# Mutating a minibinder against immunity protein Imm6

The target is immunity protein Imm6 from Alphaproteobacteria.

Target sequence: MTLRAELTALPPREQARRLTSVAASLVAKIEQSEPHAREAEAALAAIRAWGDGGHLTGRYFCDLIYSDDEHGTLRRLSEAAGKASEGAWNALTTTAMYVAWLVYQETGEPMPSDVNEVGEDSLDLLDEQLAKLG

Starting minibinder: MPKLPEDASPERRAAREELRREVERIAAEARRRLEAGEPFDPEQFRRDAARVKRMVLRFPPERNFNYLLYFFRTMRLLRERFARAAA

Predicted structure:
Amino acid sequence: MTLRAELTALPPREQARRLTSVAASLVAKIEQSEPHAREAEAALAAIRAWGDGGHLTGRYFCDLIYSDDEHGTLRRLSEAAGKASEGAWNALTTTAMYVAWLVYQETGEPMPSDVNEVGEDSLDLLDEQLAKLG
Amino acid sequence: MPKLPEDASPERRAAREELRREVERIAAEARRRLEAGEPFDPEQFRRDAARVKRMVLRFPPERNFNYLLYFFRTMRLLRERFARAAA
């Protein structure tokens, strides 16, 4: 069963709860070569908090990923990552962006056009990324 | 646009160039619509995004999402211009 099929059968908050386990394993992989990866830990904490019923905004998630061109945290770190951690950074960034898409749908915030096009089919990307990591 | 690893195959290099050309084609059409006073076309953007996502699946899964973010970032500036023109 694909991630897309499994997750889209669940309510959005439950999807994020399931993705918390995925994000935690990705952070663990990053921290094998980058101890105390603060930005990765912040993404995990946000996903966990929202999945557990927290009141986070989609804007908050977007700021973790790319607040603007100078300060995009996950985007910059995933672009700069070395081979040991690049796959985990890539998958974590995909996960965070998918959760941002879920959050915007619930909060009624004006959804940015790029977030709007994340969609359920981005889980197909994540599925391939996780399969590569093993 | 994200760099490929130094050991990238010719196939991956061709796929990267193909993606660059497609993003430029999509952006050029959006600029044409904007300059012509035509409204943003959300259905066309969805179709373009779907093609870009399929192209991104052809890249190594270690870095493929940053190519999608490159597309999103490129298009964000254009969509902001459509929003200003509509105001």
């Amino acid at each position: 069963m694909t991630l897309r099929a499994e997750l889209t059968a669940l309510p959005p908050r439950e999807q994020a709860r399931r993705l918390t386990s995925v994000a935690a394993s990705l952070v663990a992989k990053i921290e094998q070569s980058e101890p105390h990866a603060r930005e990765a830990e912040a993404a995990l904490a946000a996903i966990r908090a929202w999945g557990d019923g927290g009141h986070l905004t989609g804007r908050y998630f977007c700021d973790l990923i790319y607040s603007d061109d100078e300060h995009g945290t996950l985007r910059r770190l995933s672009e700069a990552a070395g081979k040991a951690s690049e796959g985990a950074w890539n998958a974590l960034t995909t996960t965070a962006m998918y959760v941002a898409w879920l959050v915007y749908q619930e909060t009624g915030e004006p959804m940015p056009s790029d977030v709007n096009e994340v969609g359920e089919d981005s889980l197909d990307l994540l599925d391939e990324q996780l399969a590569k990591l093993g | 646009m994200p760099k490929l690893p130094e050991d990238a195959s010719p196939e991956r290099r061709a796929a990267r160039e193909e993606l660059r050309r497609e993003v430029e084609r999509i952006a050029a059409e959006a600029r044409r619509r904007l300059e012509a006073g035509e409204p943003f076309d959300p259905e066309q953007f969805r179709r373009d995004a779907a093609r870009v996502k399929r192209m991104v699946l052809r890249f190594p899964p270690e870095r493929n999402f940053n190519y999608l973010l490159y597309f999103f970032r490129t298009m964000r500036l254009l969509r902001e211009r459509f929003a200003r023109a509509a105001a």

All structures and binding effects here are computed predictions, and experiments might show something different.

## 1. A49Y/E62W

In the starting binder, A49 on helix 2 rests against target E117. Loop residue E62 touches target E86 and G87 and forms a salt bridge with K132.

The predicted effect is strongly negative, and no reliable binding mode emerges. The aromatics may be too bulky, or the lost charge pair may matter, but the two mutations cannot be separated. The starting sequence remains the working design.

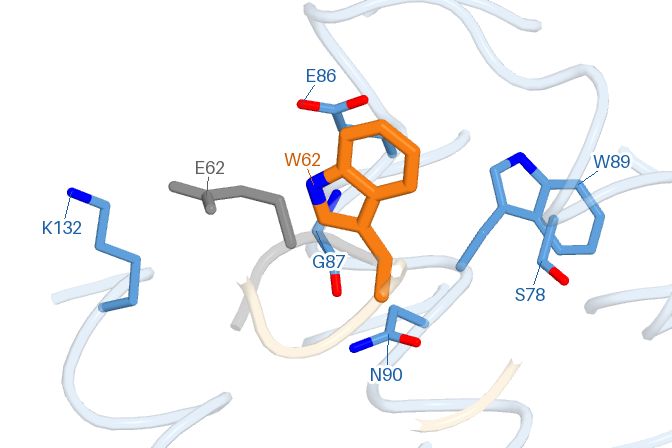
E62W overlaid on the earlier pose near target E86, G87 and K132, with the old side chain gray, the new one orange and target residues blue. In every panel, a dashed line is a polar contact in that particular model; the discussion ignores those that don't recur across predictions.

## 2. F65A/M75Q

Both positions are on binder helix 3. F65 lies against target T93, T94 and M97, and its backbone hydrogen bonds to N90. Binder M75 has no consistent partner.

This candidate is a better predicted binder and becomes the working design. A65 keeps the N90 bond and T93 contact, while Q75 only grazes target E117. Binder L68 and L69 now reach target M97, and the N64 backbone bonds to target N90, although some packing on target E117 and E128 is lost. The smaller side chain may let its neighbors settle closer, but either mutation could be responsible.

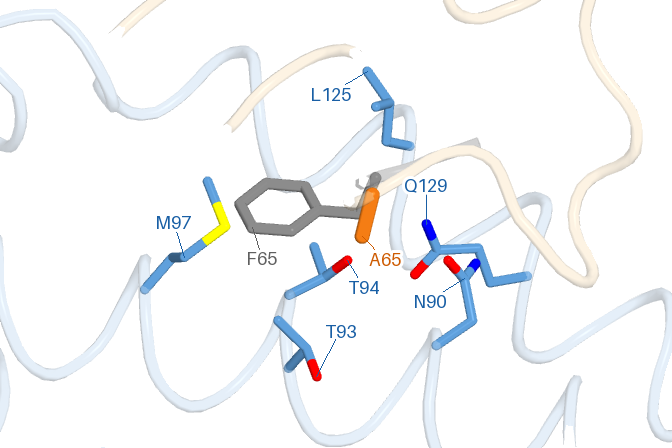
F65A with target N90, T93, T94 and M97.

## 3. F72Q

F72, on binder helix 3, sits among target M97, D114, E117 and V118.

Glutamine is predicted to weaken binding greatly, leaving no dependable pose. The ring probably covers methionine, valine and the carbon portions of the acidic side chains in a way that a flexible, polar amide cannot.

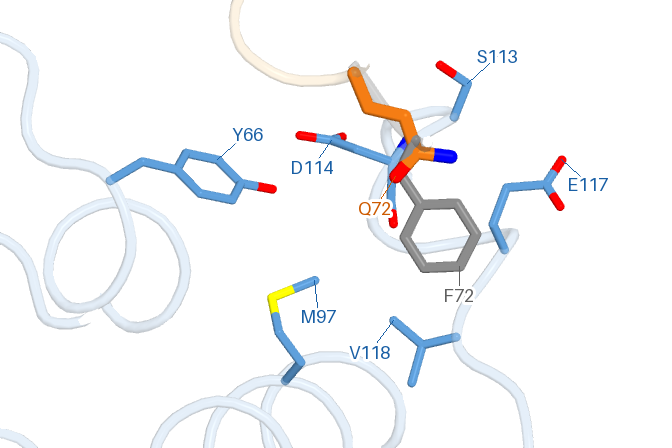
F72Q with target M97, D114, E117 and V118.

## 4. F72Q/R79E

The same ring replacement is paired with a charge reversal further along helix 3, where R79 touches target S113 and forms a salt bridge with E117.

The pair is predicted to be very damaging, and the binder cannot be placed with confidence. Since F72Q does that alone, this says little about R79E.

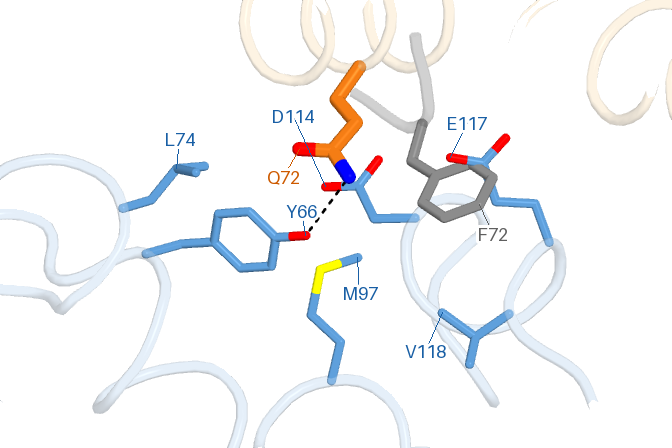
F72Q beside target Y66, M97, D114 and E117.

## 5. A65F

This restores the original phenylalanine while keeping Q75. Binder A65 touches target T93 and bonds to N90 through its backbone.

The result is a much poorer predicted binder with no convincing pose. Alanine is therefore preferred in this particular sequence. A simple lack of room is an unlikely explanation, because the ring fits in the starting design.

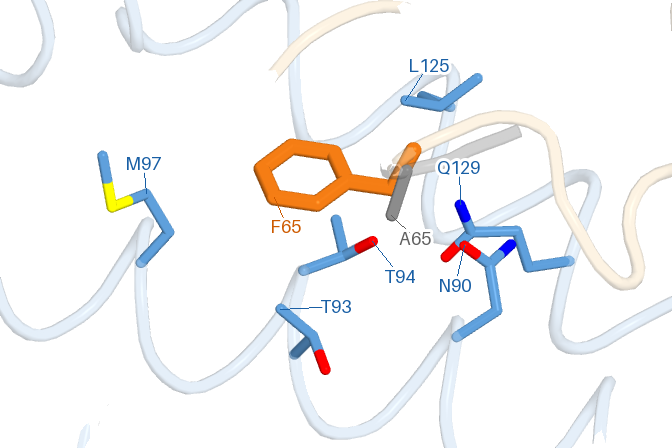
A65F with target N90, T93, T94 and M97.

## 6. A14R/A65F/F72Q

Binder A14, on helix 1, makes no regular target contact. A65 meets target N90 and T93, and F72 covers the patch around target M97 and V118.

Together the mutations have a large negative predicted effect, and the complex is poorly defined. A65F and F72Q each suffice for that, so the role of A14R is unknown.

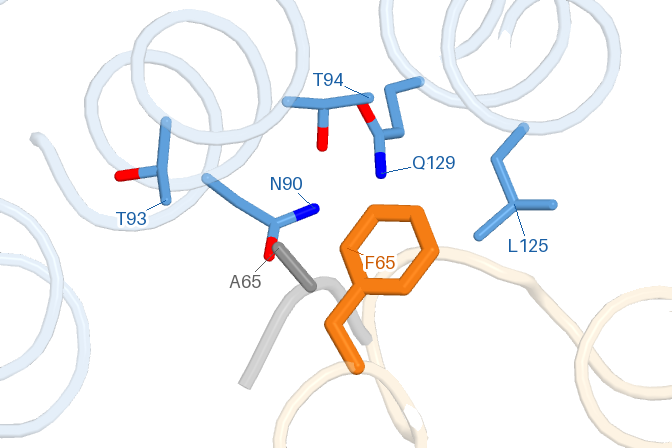
A65F superimposed on the earlier pose beside target N90, T93 and T94.

## 7. R12E/A65F/F72Q

Here a charge reversal at R12, a helix 1 residue without a stable target partner, joins the mutations at A65 (by target T93) and F72 (by target M97).

Predicted binding is again far weaker, with no trustworthy pose. Whatever R12E does, it fails to offset the other two.

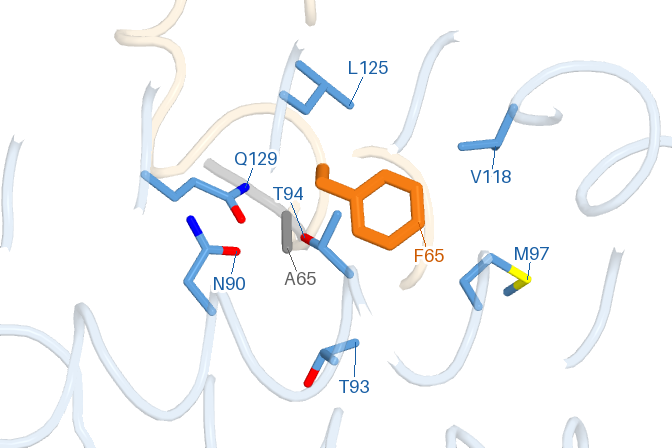
A65F among target N90, T93, M97 and V118.

## 8. A65F/L77E

Binder A65 contacts target N90 and T93, whereas L77, also on helix 3, has no lasting contact with Imm6.

This is a poorer predicted binder, though the drop is smaller than with A65F alone. F65 regains target T94 and M97, while binder L68 and L69 lose M97 and N64 loses its backbone bond to target N90. The ring and the leucines seem to be alternative ways of covering that methionine. E77 does not engage the target, so the contacts do not explain the softer loss.

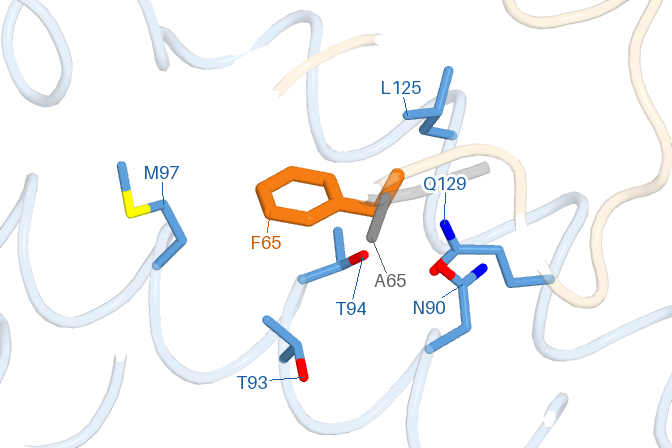
A65F next to target T93, T94, M97 and L125.

## 9. A65F/R79E

This candidate replaces the alanine beside target T93 and the arginine that touches target S113 and pairs with E117.

The combination is predicted to be highly damaging and gives no reliable complex. A65F alone behaves similarly, so the charge reversal cannot be blamed. Candidate 2 is still the working design.

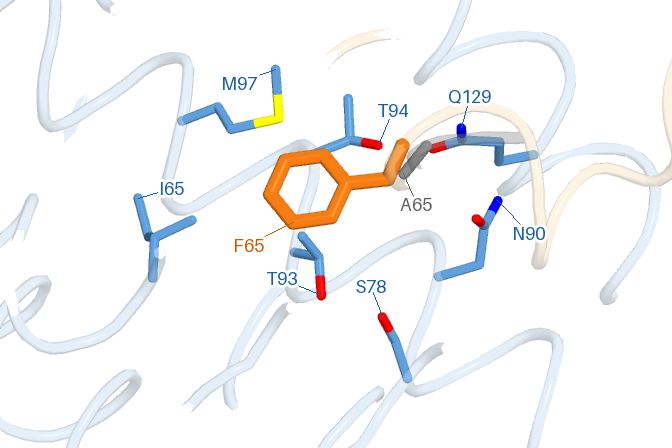
A65F overlaid on the earlier pose with target N90, T93, T94 and M97.

## 10. E62F/N64T

Binder E62 lies against target E86 and G87 and pairs with K132. N64, at the start of helix 3, hydrogen bonds to target N90 and Q129.

These mutations are predicted to weaken binding sharply, and the placement becomes uncertain. Phenylalanine cannot form a salt bridge, and threonine is probably too short to reproduce the amide's hydrogen bonds. Either loss could account for the result.

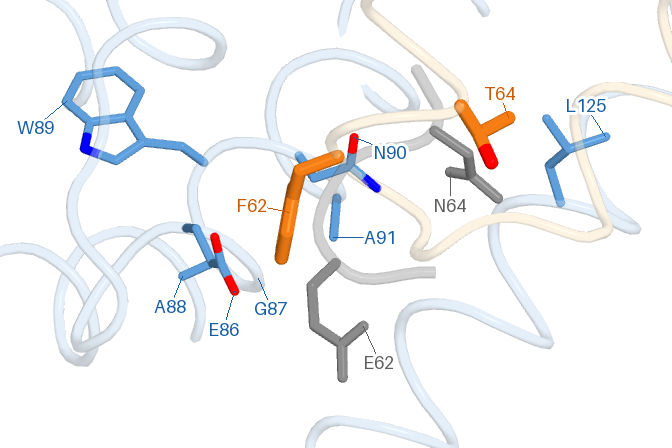
E62F/N64T superimposed on the earlier pose near target E86, G87 and N90.

## 11. K3P/A65F/R79E

K3, in the binder's N-terminal loop, has no regular target partner. A65 meets target N90 and T93, and R79 meets target S113 and E117.

The predicted effect is positive, and all three mutations enter the working design. P3 brushes target E79, F65 covers target T93, T94 and M97, and the binder's own E79 hydrogen bonds to the side chain and backbone of target S113. Binder F45 gains packing against target S113, D114 and E117. In exchange, binder D7 loses its salt bridge to target K83, and K53 loses contacts with target V118 and D121.

Only K3P distinguishes this from candidate 9, so proline makes the difference in this background. It may restrict the loop's flexibility, as its light contact hardly explains the change.

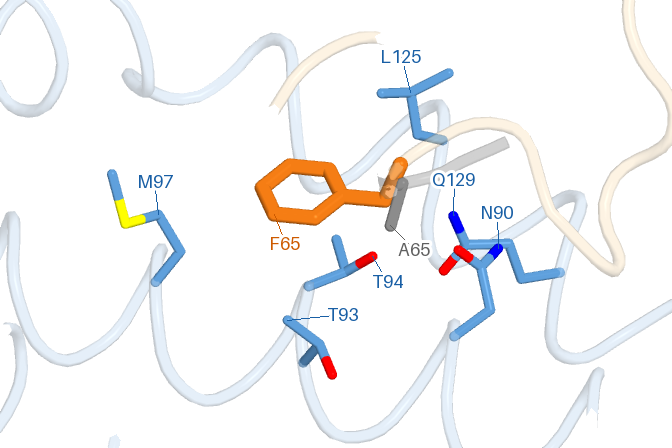
A65F with target N90, T93, T94, M97 and Q129.

## 12. E62L/R63Y

In the loop before helix 3, E62 touches target E86, G87 and K132. Binder R63 forms a salt bridge with target E86 and hydrogen bonds to the backbone of S78, E79 and A81.

This candidate is a far poorer predicted binder and docks differently. L62 ends up against target Y66 and D114, while Y63 finds no consistent partner. The charged pair probably helps set the binder's orientation.

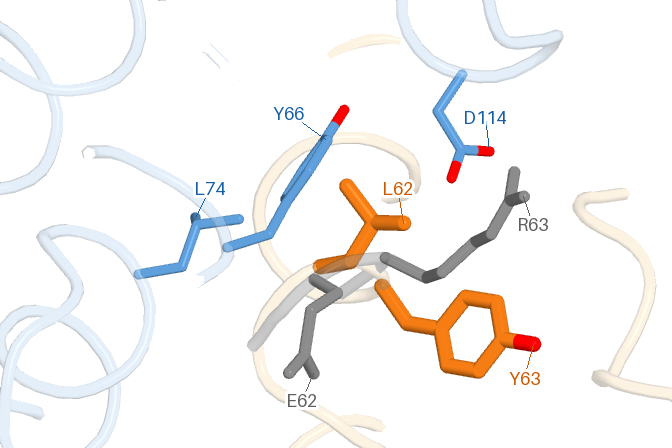
E62L/R63Y with the earlier binder overlaid on this candidate's pose, near target Y66, L74 and D114.

## 13. F72Q

In the current working design, binder F72 rests on target D114 and E117.

The predicted effect is strongly negative in this background too, with no credible pose. Even next to acidic residues, a broad ring seems to offer packing that a polar side chain cannot replace.

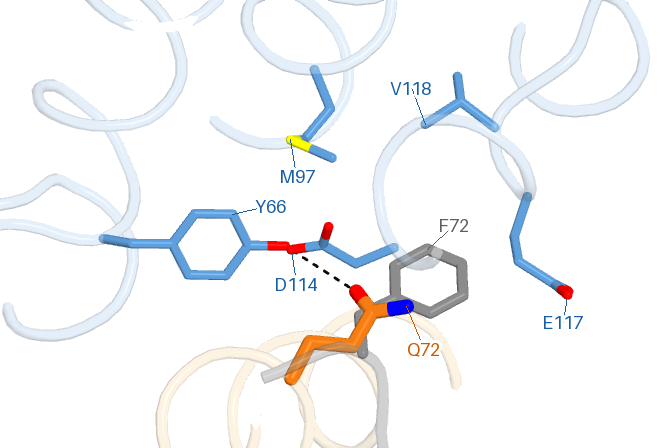
F72Q among target Y66, M97, D114, E117 and V118.

## 14. L68Y

L68, on binder helix 3, makes only glancing contact with target L125.

Tyrosine is predicted to be very damaging, and no well-defined complex results. Light contact need not mean spare room: the larger ring may crowd the interface or bury its hydroxyl without a partner.

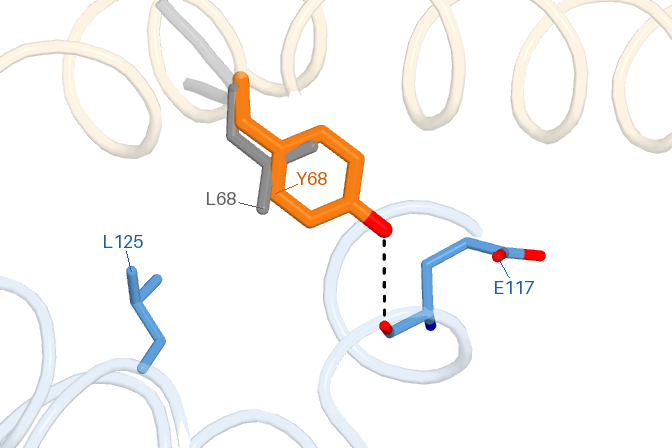
L68Y with target E117 and L125.

## 15. E62M/L68F/F72A

Binder E62 lies by target E86, G87 and K132, L68 skims target L125, and F72 rests on target D114 and E117.

Predicted binding weakens greatly, and the pose is unresolved. Losing the ring at 72 and enlarging 68 both echo earlier candidates, but no single mutation can be held responsible.

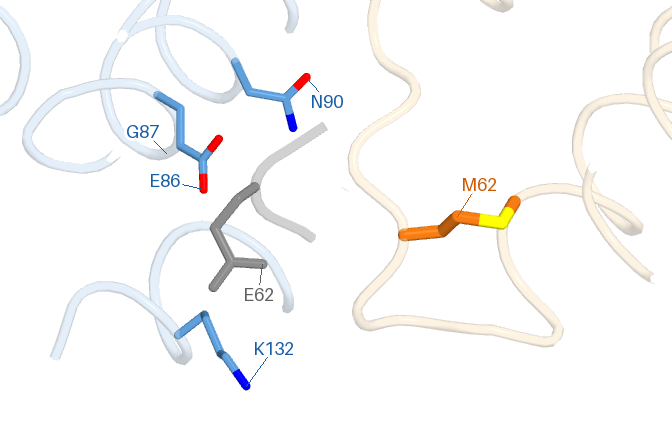
E62M overlaid on the earlier pose with target E86, G87, N90 and K132.

## 16. R12E

This reverses the charge at R12 on binder helix 1, which has no persistent contact with the target.

The mutation is predicted to be advantageous and is carried forward. E12 also stays off the target. Elsewhere, binder D7 regains its salt bridge with target K83 and N66 gains packing against target E79, while R63 gives up its hydrogen bonds to the target backbone. The benefit appears indirect, perhaps through a shift in the N-terminal loop, and the contacts do not settle the cause.

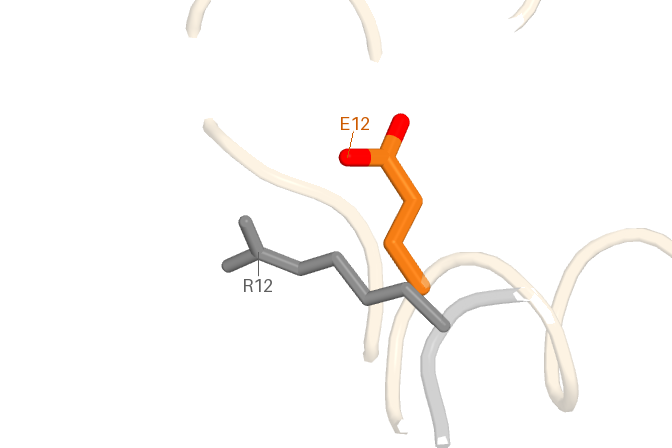
R12E, with no target residue near enough to be drawn.

## 17. A30T/F72Q

A30, on binder helix 1, has no regular target contact, while F72 now touches target M97, D114 and E117.

The candidate is a much poorer predicted binder, lacks a dependable pose and is not kept. Loss of the ring is the likely cause, given the behavior of F72Q alone.

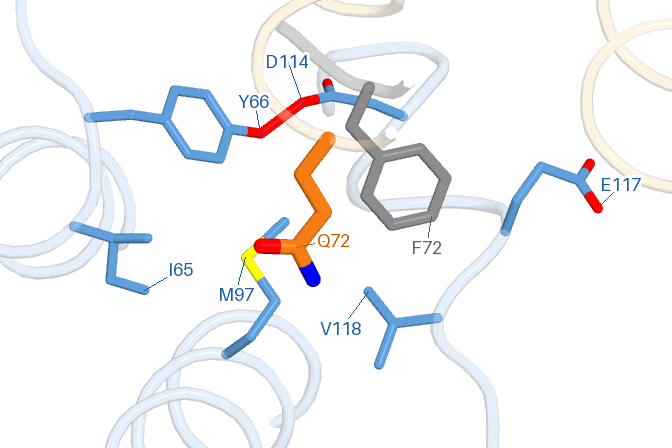
F72Q superimposed on the earlier pose near target M97, D114 and E117.

## What the predictions favor against Imm6

Candidate 16 is the best overall and a far better predicted binder than the start. It carries K3P/R12E/M75Q/R79E, with position 65 back at phenylalanine.

Final sequence: MPPLPEDASPEERAAREELRREVERIAAEARRRLEAGEPFDPEQFRRDAARVKRMVLRFPPERNFNYLLYFFRTQRLLEERFARAAA

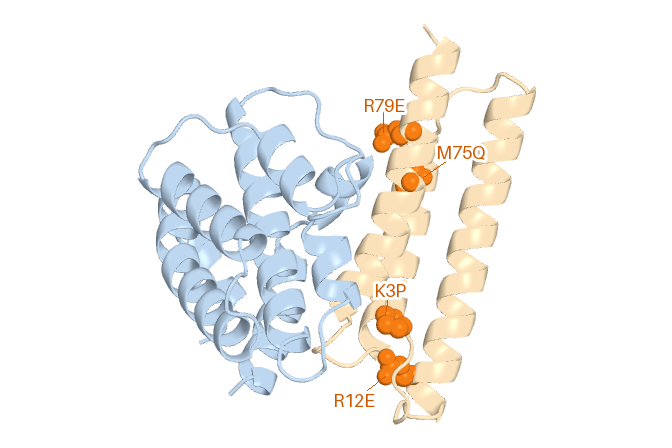
The final complex, with the target pale blue, the binder pale orange and side chains that differ from the start as orange spheres.

The confidently modelled interface centers on nonpolar side chains along binder helix 3. F65 covers target T93, T94 and M97, L69 meets target I65, Y66 and R75, and F72 lies on target M97, D114 and E117. Phenylalanine at 72 has the clearest support. Position 68 favors leucine over tyrosine, while the choice between alanine and phenylalanine at 65 depends on the rest of the sequence.

Around this core, the predictions favor complementary polar groups. Binder E62 and R63 pair with target K132 and E86, respectively, N64 bonds to target N90 and Q129, and binder E79 bonds to target S113. Binder D7, K53 and R76 add salt bridges, though these positions are never varied. At the periphery, proline at 3 and glutamate at 12 help in the backgrounds where their effects can be isolated.

The predictions argue against glutamine at 72, aromatic bulk at 68, and combinations that trade the charged loop residues at 62 and 63 for hydrophobic or aromatic ones.